# Exploring a minibinder for the citrate lyase acyl carrier protein

The target, citrate lyase acyl carrier protein from Oenococcus oeni: MEIKKTALAGTTESSDIQITLSKGNDGIDVDLTSDVKKQFGDQIVKVITDTLNKFQITNAKVRAVDKGALDCVIKARTITAASRALNQEDQINWEVL

The starting minibinder: MSKEEIKRLIRVNKRILKHLKAGNEEVLIILSDPGLYPEYADAGNDIEKAIKLVEKEIKKLESRL

Predicted structure:
């Protein structure tokens, strides 16, 4: 799947994560900002990457600003950002959940 | 709106309903985004309210066939 446009989901509020998804050319590149990056950064990146792989997105740049999001929040924001970036907001594949 | 589009929206909302009844938290969080689903944003983090809103929307769509 090819990203059509830069898209954003989520906020920088407490317990949220803001995901900005844009075109990439060399795999999925996650630029994570998180106060818990040292302890949980690999897990946050894994949730983002696994979710994008379910959309069959293999090339993307991801900017993630985490403010303490639970995994379900991270997954939800990634799904929304990916759906927007693919112009599939009205065709969200609810089966990938 | 055409009958084909109404039928498509019914199918989509029935899938959403199935996920909500299964307790899927990420579906609830996606529905709370008013930029994506303004009709369901009022549910917030209340899954039972989300179920009722989706059921109401399905009934509304079915009445238009």
């Amino acid at each position: 799947m090819e990203i059509k446009k830069t898209a954003l989901a989520g906020t920088t509020e407490s317990s949220d994560i803001q995901i900005t998804l844009s075109k990439g050319n060399d795999g999925i590149d996650v630029d994570l900002t998180s106060d818990v990056k040292k302890q949980f950064g690999d897990q946050i990146v894994k949730v983002i990457t696994d979710t994008l792989n379910k959309f069959q997105i293999t090339n993307a740049k991801v900017r993630a600003v985490d403010k303490g999001a639970l995994d379900c929040v991270i997954k939800a924001r990634t799904i929304t950002a990916a759906s927007r970036a693919l112009n599939q907001e009205d065709q969200i594949n609810w089966e990938v959940l | 709106m055409s009958k084909e589009e109404i039928k498509r929206l019914i199918r989509v909302n029935k899938r959403i309903l199935k996920h909500l009844k299964a307790g899927n938290e990420e579906v609830l969080i996606i529905l709370s985004d008013p930029g994506l689903y303004p009709e369901y944003a009022d549910a917030g983090n209340d899954i039972e309210k989300a179920i009722k809103l989706v059921e109401k929307e399905i009934k509304k769509l079915e009445s238009r066939l």

The site is mostly helical. The binder's first two helices and the following loop surround the target's Trp94, with the second helix also lying along Cys72, Ala76 and Ile79. The binder has 65 residues, so every higher number belongs to the target. All structures here are predicted, and every outcome is computed from them rather than measured.

Each mutant is compared with its parent, the best design so far, which changes only where noted.

## Alanine in place of Ile16

Problem: Ile16, in the first helix, rests against Trp94. Is alanine likely to hurt the interaction?

Solution: No, predicted binding stays about the same. Alanine still touches Trp94 and Val12 joins it, perhaps offsetting polar contacts lost elsewhere.

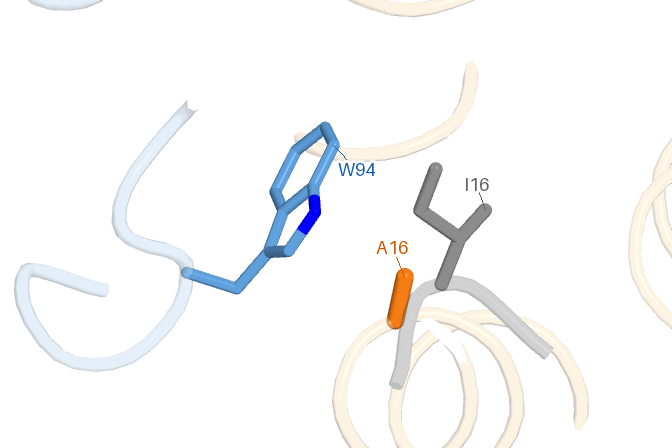
Alanine (orange) in place of Ile16 (gray), with target Trp94 (blue). Here and below, any dashes link polar atoms that lie close in one sampled model; the description keeps to bonds found in a majority of the models.

## Glutamate in place of Tyr37

Problem: Loop residue Tyr37 lies against Ile92 and Trp94. Should glutamate leave binding intact, or change it?

Solution: Predicted binding changes slightly for the worse. Glutamate's placement is uncertain, but a charge probably suits these hydrophobic neighbors less than a ring does.

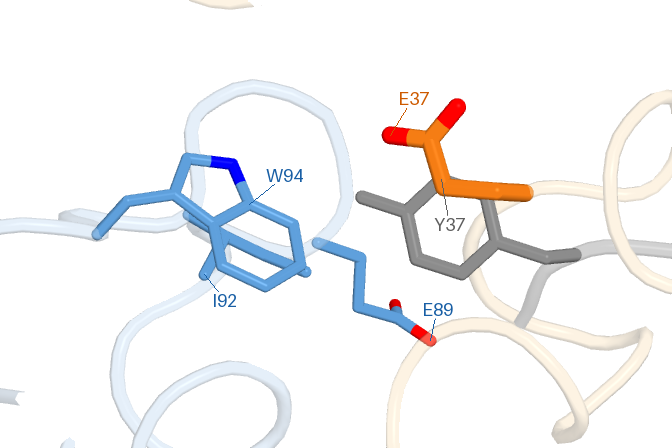
Glutamate in place of Tyr37, with target Ile92 and Trp94.

## Isoleucine in place of Leu36

Problem: Leu36, in the same loop, touches Thr80, Glu89 and Ile92. Does isoleucine make a weaker binder?

Solution: No, predicted binding is essentially unchanged. Isoleucine cannot be placed reliably, so contacts offer no explanation.

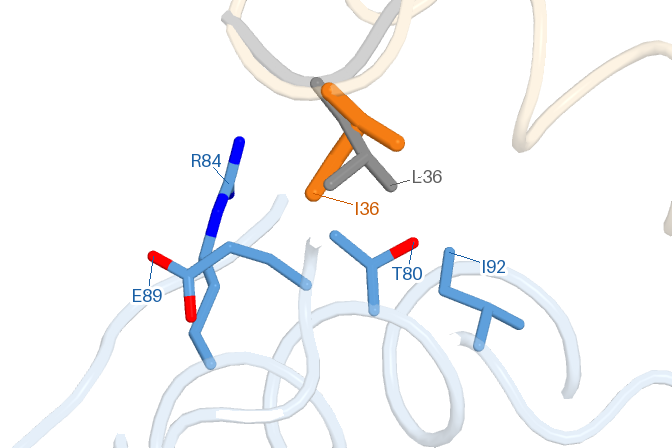
Isoleucine in place of Leu36, with target Thr80, Glu89 and Ile92.

## Tyrosine in place of Leu36

Problem: Does tyrosine in place of Leu36, beside Thr80, Glu89 and Ile92, tighten or loosen the modelled complex?

Solution: Neither. Tyrosine touches Glu89 and hydrogen-bonds to Ser83 and the Gln91 backbone, but contacts lost by Arg15 and His19 may cancel the gain.

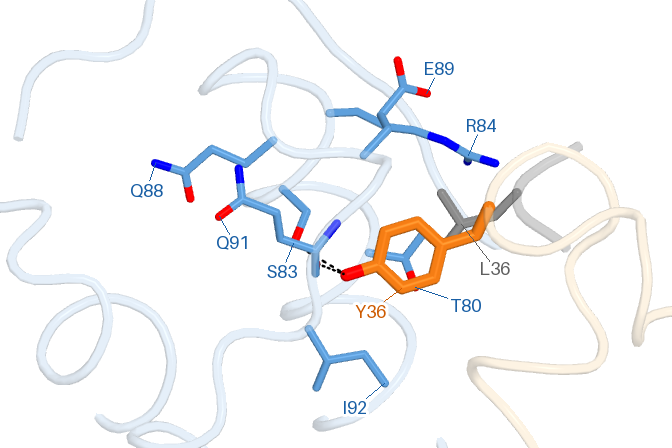
Tyrosine in place of Leu36, with target Ser83, Glu89 and Gln91.

## Methionine, valine, lysine and glutamate in place of Glu26, Asp33, Tyr37 and Asp42

Problem: Glu26, in the second helix, forms a salt bridge with Lys75. Among the loop residues, Asp33 pairs with Arg84, Tyr37 touches Ile92 and Trp94, and Asp42 has no lasting target contact. Is binding worse or better with these replacements?

Solution: Worse, by prediction. None of the new side chains has a reliable position. Removing salt bridges and an aromatic ring may contribute, but no single replacement can be blamed.

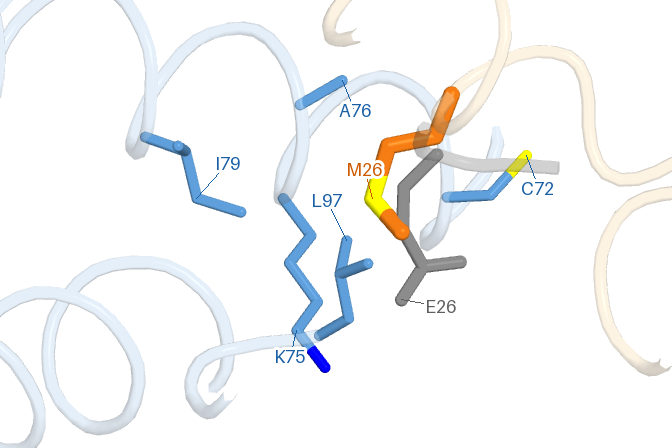
Methionine in place of Glu26, with target Cys72, Lys75 and Ala76.

## Valine, proline, leucine and tyrosine in place of Ile16, Glu25, Asp33 and Arg64

Problem: Ile16 touches Trp94, second-helix Glu25 touches Cys72, Asp33 pairs with Arg84, and third-helix Arg64 has no regular target partner. Is this mutant likely to hurt the interaction?

Solution: No, the predicted interaction holds about level. Valine and proline keep the old partners, leucine meets Thr80, and tyrosine stays unengaged. The Asp33 salt bridge seems dispensable in this combination.

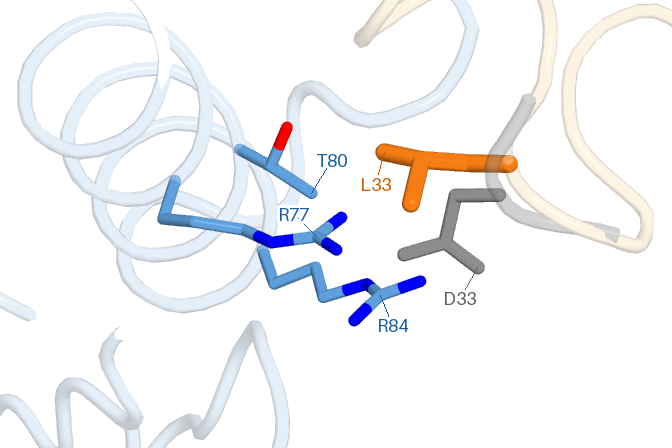
Leucine in place of Asp33, with target Arg77, Thr80 and Arg84.

## Phenylalanine in place of Glu25

Problem: Glu25 leans on Cys72. Should we expect phenylalanine to preserve binding, or change it?

Solution: Predicted binding is roughly preserved. The ring finds no lasting partner, suggesting that this contact with Cys72 matters little.

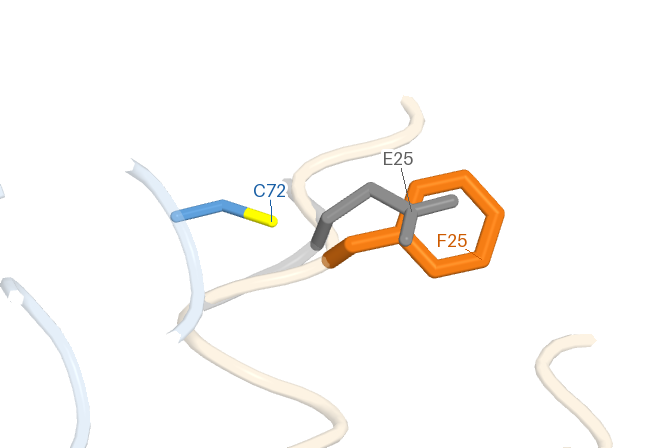
Phenylalanine in place of Glu25, with target Cys72.

## Methionine in place of Leu36

Problem: Leu36 meets Thr80, Glu89 and Ile92. Does methionine weaken the binder?

Solution: No, computed binding is much the same. Methionine keeps those partners and adds Arg84, perhaps balancing contacts lost by His19 and Glu26.

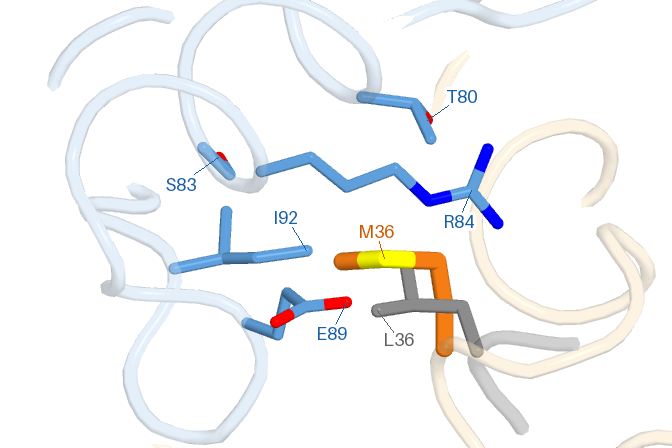
Methionine in place of Leu36, with target Thr80, Arg84, Glu89 and Ile92.

## Glycine in place of Leu36

Problem: Glycine removes the side chain touching Thr80, Glu89 and Ile92. Does the modelled complex tighten or loosen?

Solution: Neither. Glycine only grazes Arg84, while the first helix trades contacts, with Arg11 now pairing with Asp90. Leucine's bulk appears unnecessary.

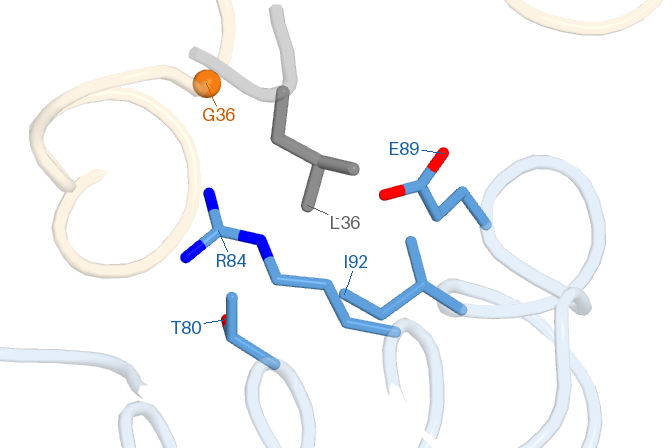
Glycine in place of Leu36, with target Thr80, Arg84, Glu89 and Ile92.

## Serine in place of Glu26

Problem: Glu26 touches Ala76 and forms a salt bridge with Lys75. Is binding worse or better with serine?

Solution: Better, by prediction, and this mutant becomes the parent. Serine still touches both and hydrogen-bonds to the Cys72 backbone, while Tyr37 gains a hydrogen bond to Trp94. The short polar side chain may help the helix settle.

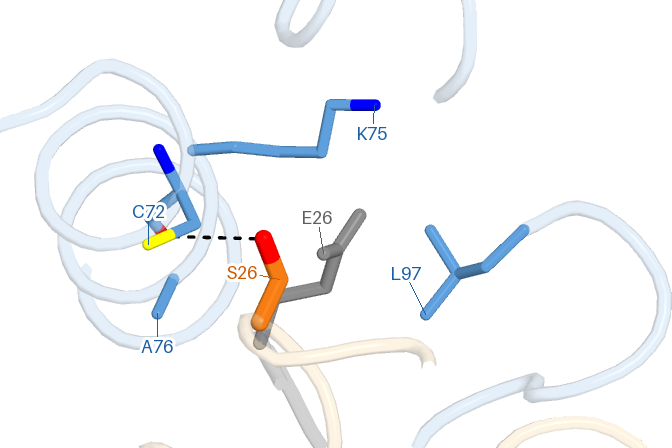
Serine in place of Glu26, with target Cys72, Lys75 and Ala76.

## Glutamine in place of Leu36

Problem: In this parent, Leu36 touches Thr80 and Glu89. Is glutamine likely to hurt the interaction?

Solution: Yes, it is predicted to hurt slightly. Glutamine hydrogen-bonds to Arg84 and the Glu89 backbone, but Tyr37 loses its hold on Trp94, which may cost more.

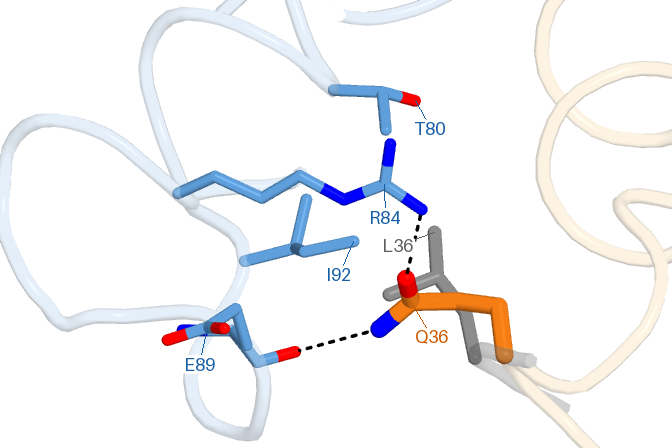
Glutamine in place of Leu36, with target Arg84 and Glu89.

## Tryptophan in place of Ile30

Problem: Ile30, in the second helix, nestles among Ala76, Ile79 and Trp94. Should tryptophan leave binding intact, or change it?

Solution: Predicted binding changes for the worse. The new ring has no dependable position and is plausibly too large for this hydrophobic spot.

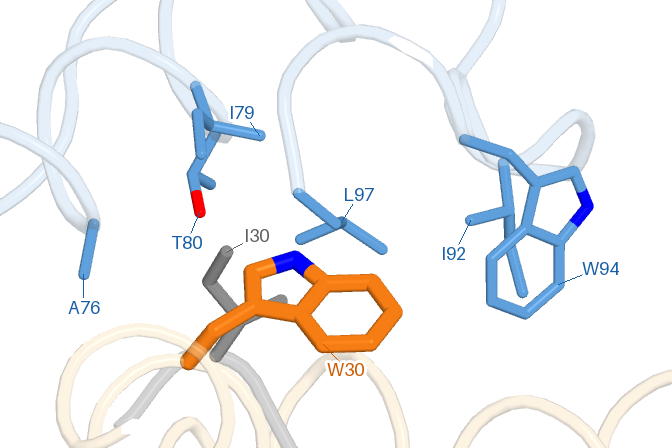
Tryptophan in place of Ile30, with target Ala76, Ile79 and Trp94.

## Isoleucine in place of Leu31

Problem: The parent's Leu31, also in the second helix, just brushes Trp94. Does isoleucine make a weaker binder?

Solution: No, a slightly stronger one is predicted, and it becomes the parent. Isoleucine sits against Trp94, perhaps because branching nearer the backbone fits the ring better.

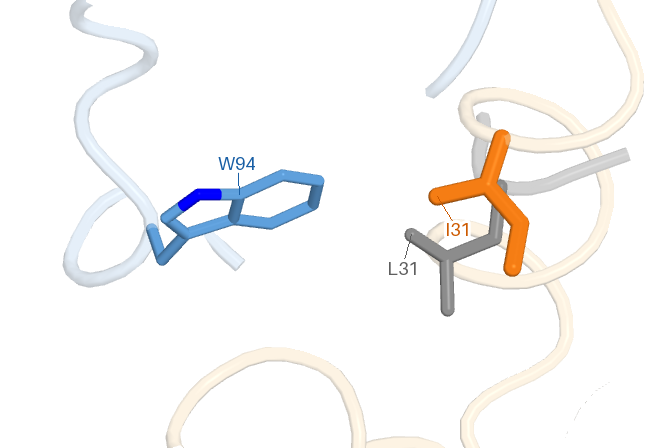
Isoleucine in place of Leu31, with target Trp94.

## Glutamate, alanine, glutamine and arginine in place of Ser26, Val27, Leu36 and Glu57

Problem: Ser26 hydrogen-bonds to the Cys72 backbone, Val27 touches Trp94, Leu36 meets Thr80 and Glu89, and third-helix Glu57 has no regular target partner. Do these replacements tighten or loosen the modelled complex?

Solution: They tighten it greatly in the model, and all carry forward into the new parent. Glu26 touches Cys72, Lys75 and Leu97, Ala27 grazes Trp94 and Leu97, and Arg57 stays unengaged. Gln36 touches Ile92 and hydrogen-bonds to Arg84 and the Asp90 backbone. Elsewhere, Arg8 bonds to Gln91 and Ile30 reaches Ile92.

Glu26 and Gln36 each fared worse than an alternative earlier, so context seems important. The smaller Ala27 may let the binder reseat, but its effect is not isolated.

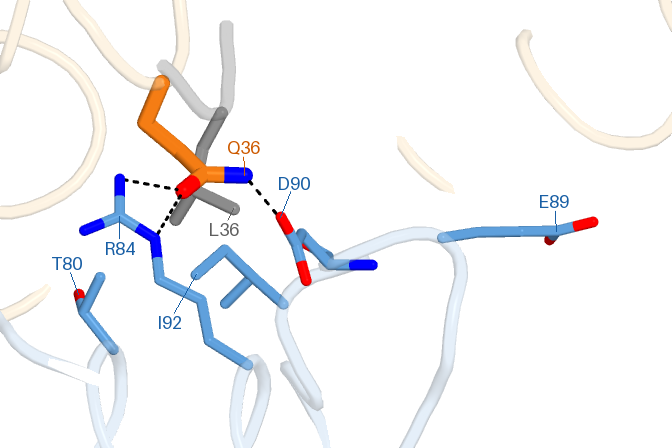
Glutamine in place of Leu36, with target Arg84, Asp90 and Ile92.

## Methionine, glutamine, valine and leucine in place of Ile16, His19, Glu26 and Ile31

Problem: Both isoleucines touch Trp94, first-helix His19 bonds to the Trp94 backbone and touches Leu97, and Glu26 meets Cys72, Lys75 and Leu97. Is binding worse or better in this mutant?

Solution: Far worse, by prediction. Met16 and Gln19 touch Trp94 and Val26 meets Cys72, Lys75 and Ala76, but the backbone bond disappears and Leu31 disengages. Arg8 and Arg15 also lose contacts, so the damage may be shared.

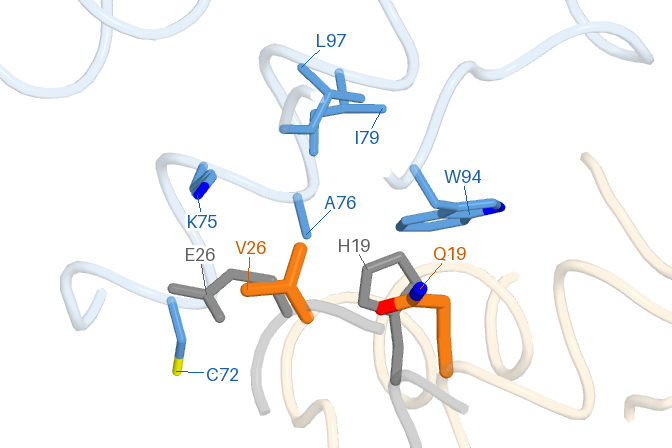
Valine and glutamine in place of Glu26 and His19, with target Cys72, Lys75, Trp94 and Leu97.

## Lysine in place of Glu25

Problem: Glu25 still rests on Cys72. Is lysine likely to hurt the interaction?

Solution: Probably, though the prediction is uncertain. Lysine also touches Cys72, so the contacts do not explain a decline.

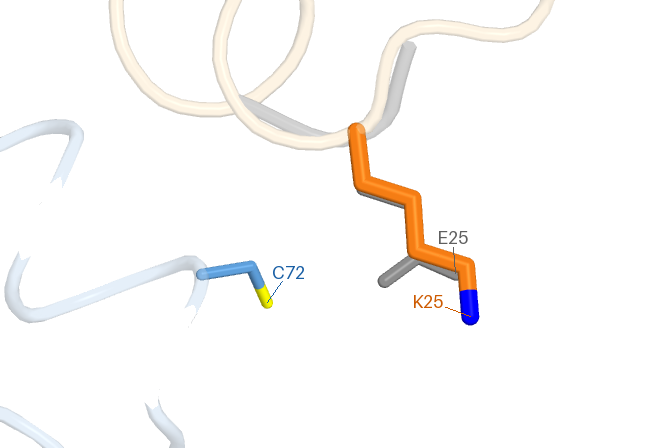
Lysine in place of Glu25, with target Cys72.

## Lysine in place of His19

Problem: His19 hydrogen-bonds to the Trp94 backbone and lies against Leu97. Should lysine leave binding intact, or change it?

Solution: Predicted binding becomes far worse. Lysine bonds to the Leu97 backbone instead, Arg8 loses Gln91, and Arg15 no longer rests on Trp94 and Glu95. Earlier mutants lose histidine's bond without penalty, so this wider disturbance of the first helix is the likelier cause.

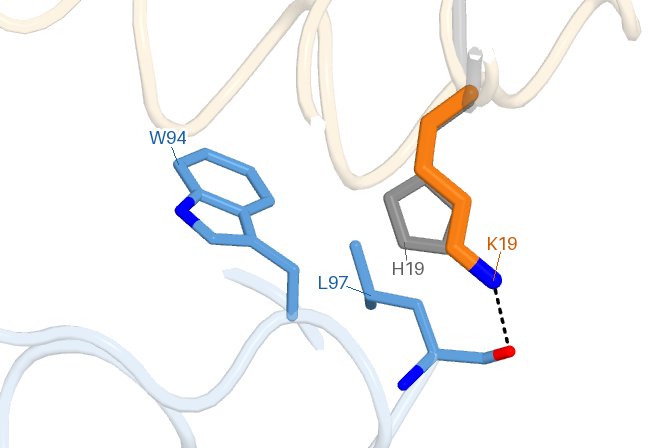
Lysine in place of His19, with target Trp94 and Leu97.

## What this target wants from a binder

The best design has alanine in place of Val27, isoleucine in place of Leu31, glutamine in place of Leu36 and arginine in place of Glu57. It is predicted to bind far better than the start, with moderate confidence in the modelled interface.

Its sequence: MSKEEIKRLIRVNKRILKHLKAGNEEALIIISDPGQYPEYADAGNDIEKAIKLVEKRIKKLESRL

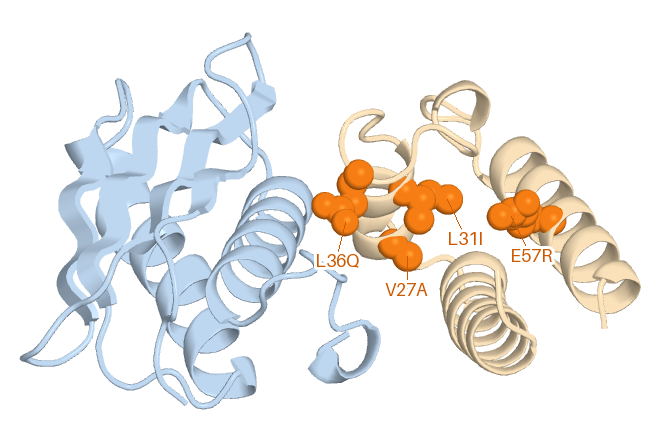
The final complex, with the target pale blue, the binder pale orange and side chains that differ from the start as orange spheres.

The predictions favor hydrophobic and aromatic side chains around the target's Trp94, especially the binder's Ile30, Ile31 and Tyr37, with His19 and Arg15 holding the first helix alongside. Position 16 tolerates smaller nonpolar residues in the starting design. Position 36 accepts varied side chains, while the best choice there and at 26 seems to depend on context: serine helps at 26 alone, but Glu26 and Gln36 do best together with Ala27 and Arg57.

They disfavor a bulky ring at 30, lysine at 19 and probably at 25, and, more mildly, glutamate at 37. Above all, they favor adding polar contacts at the rim only when the fit around Trp94 survives.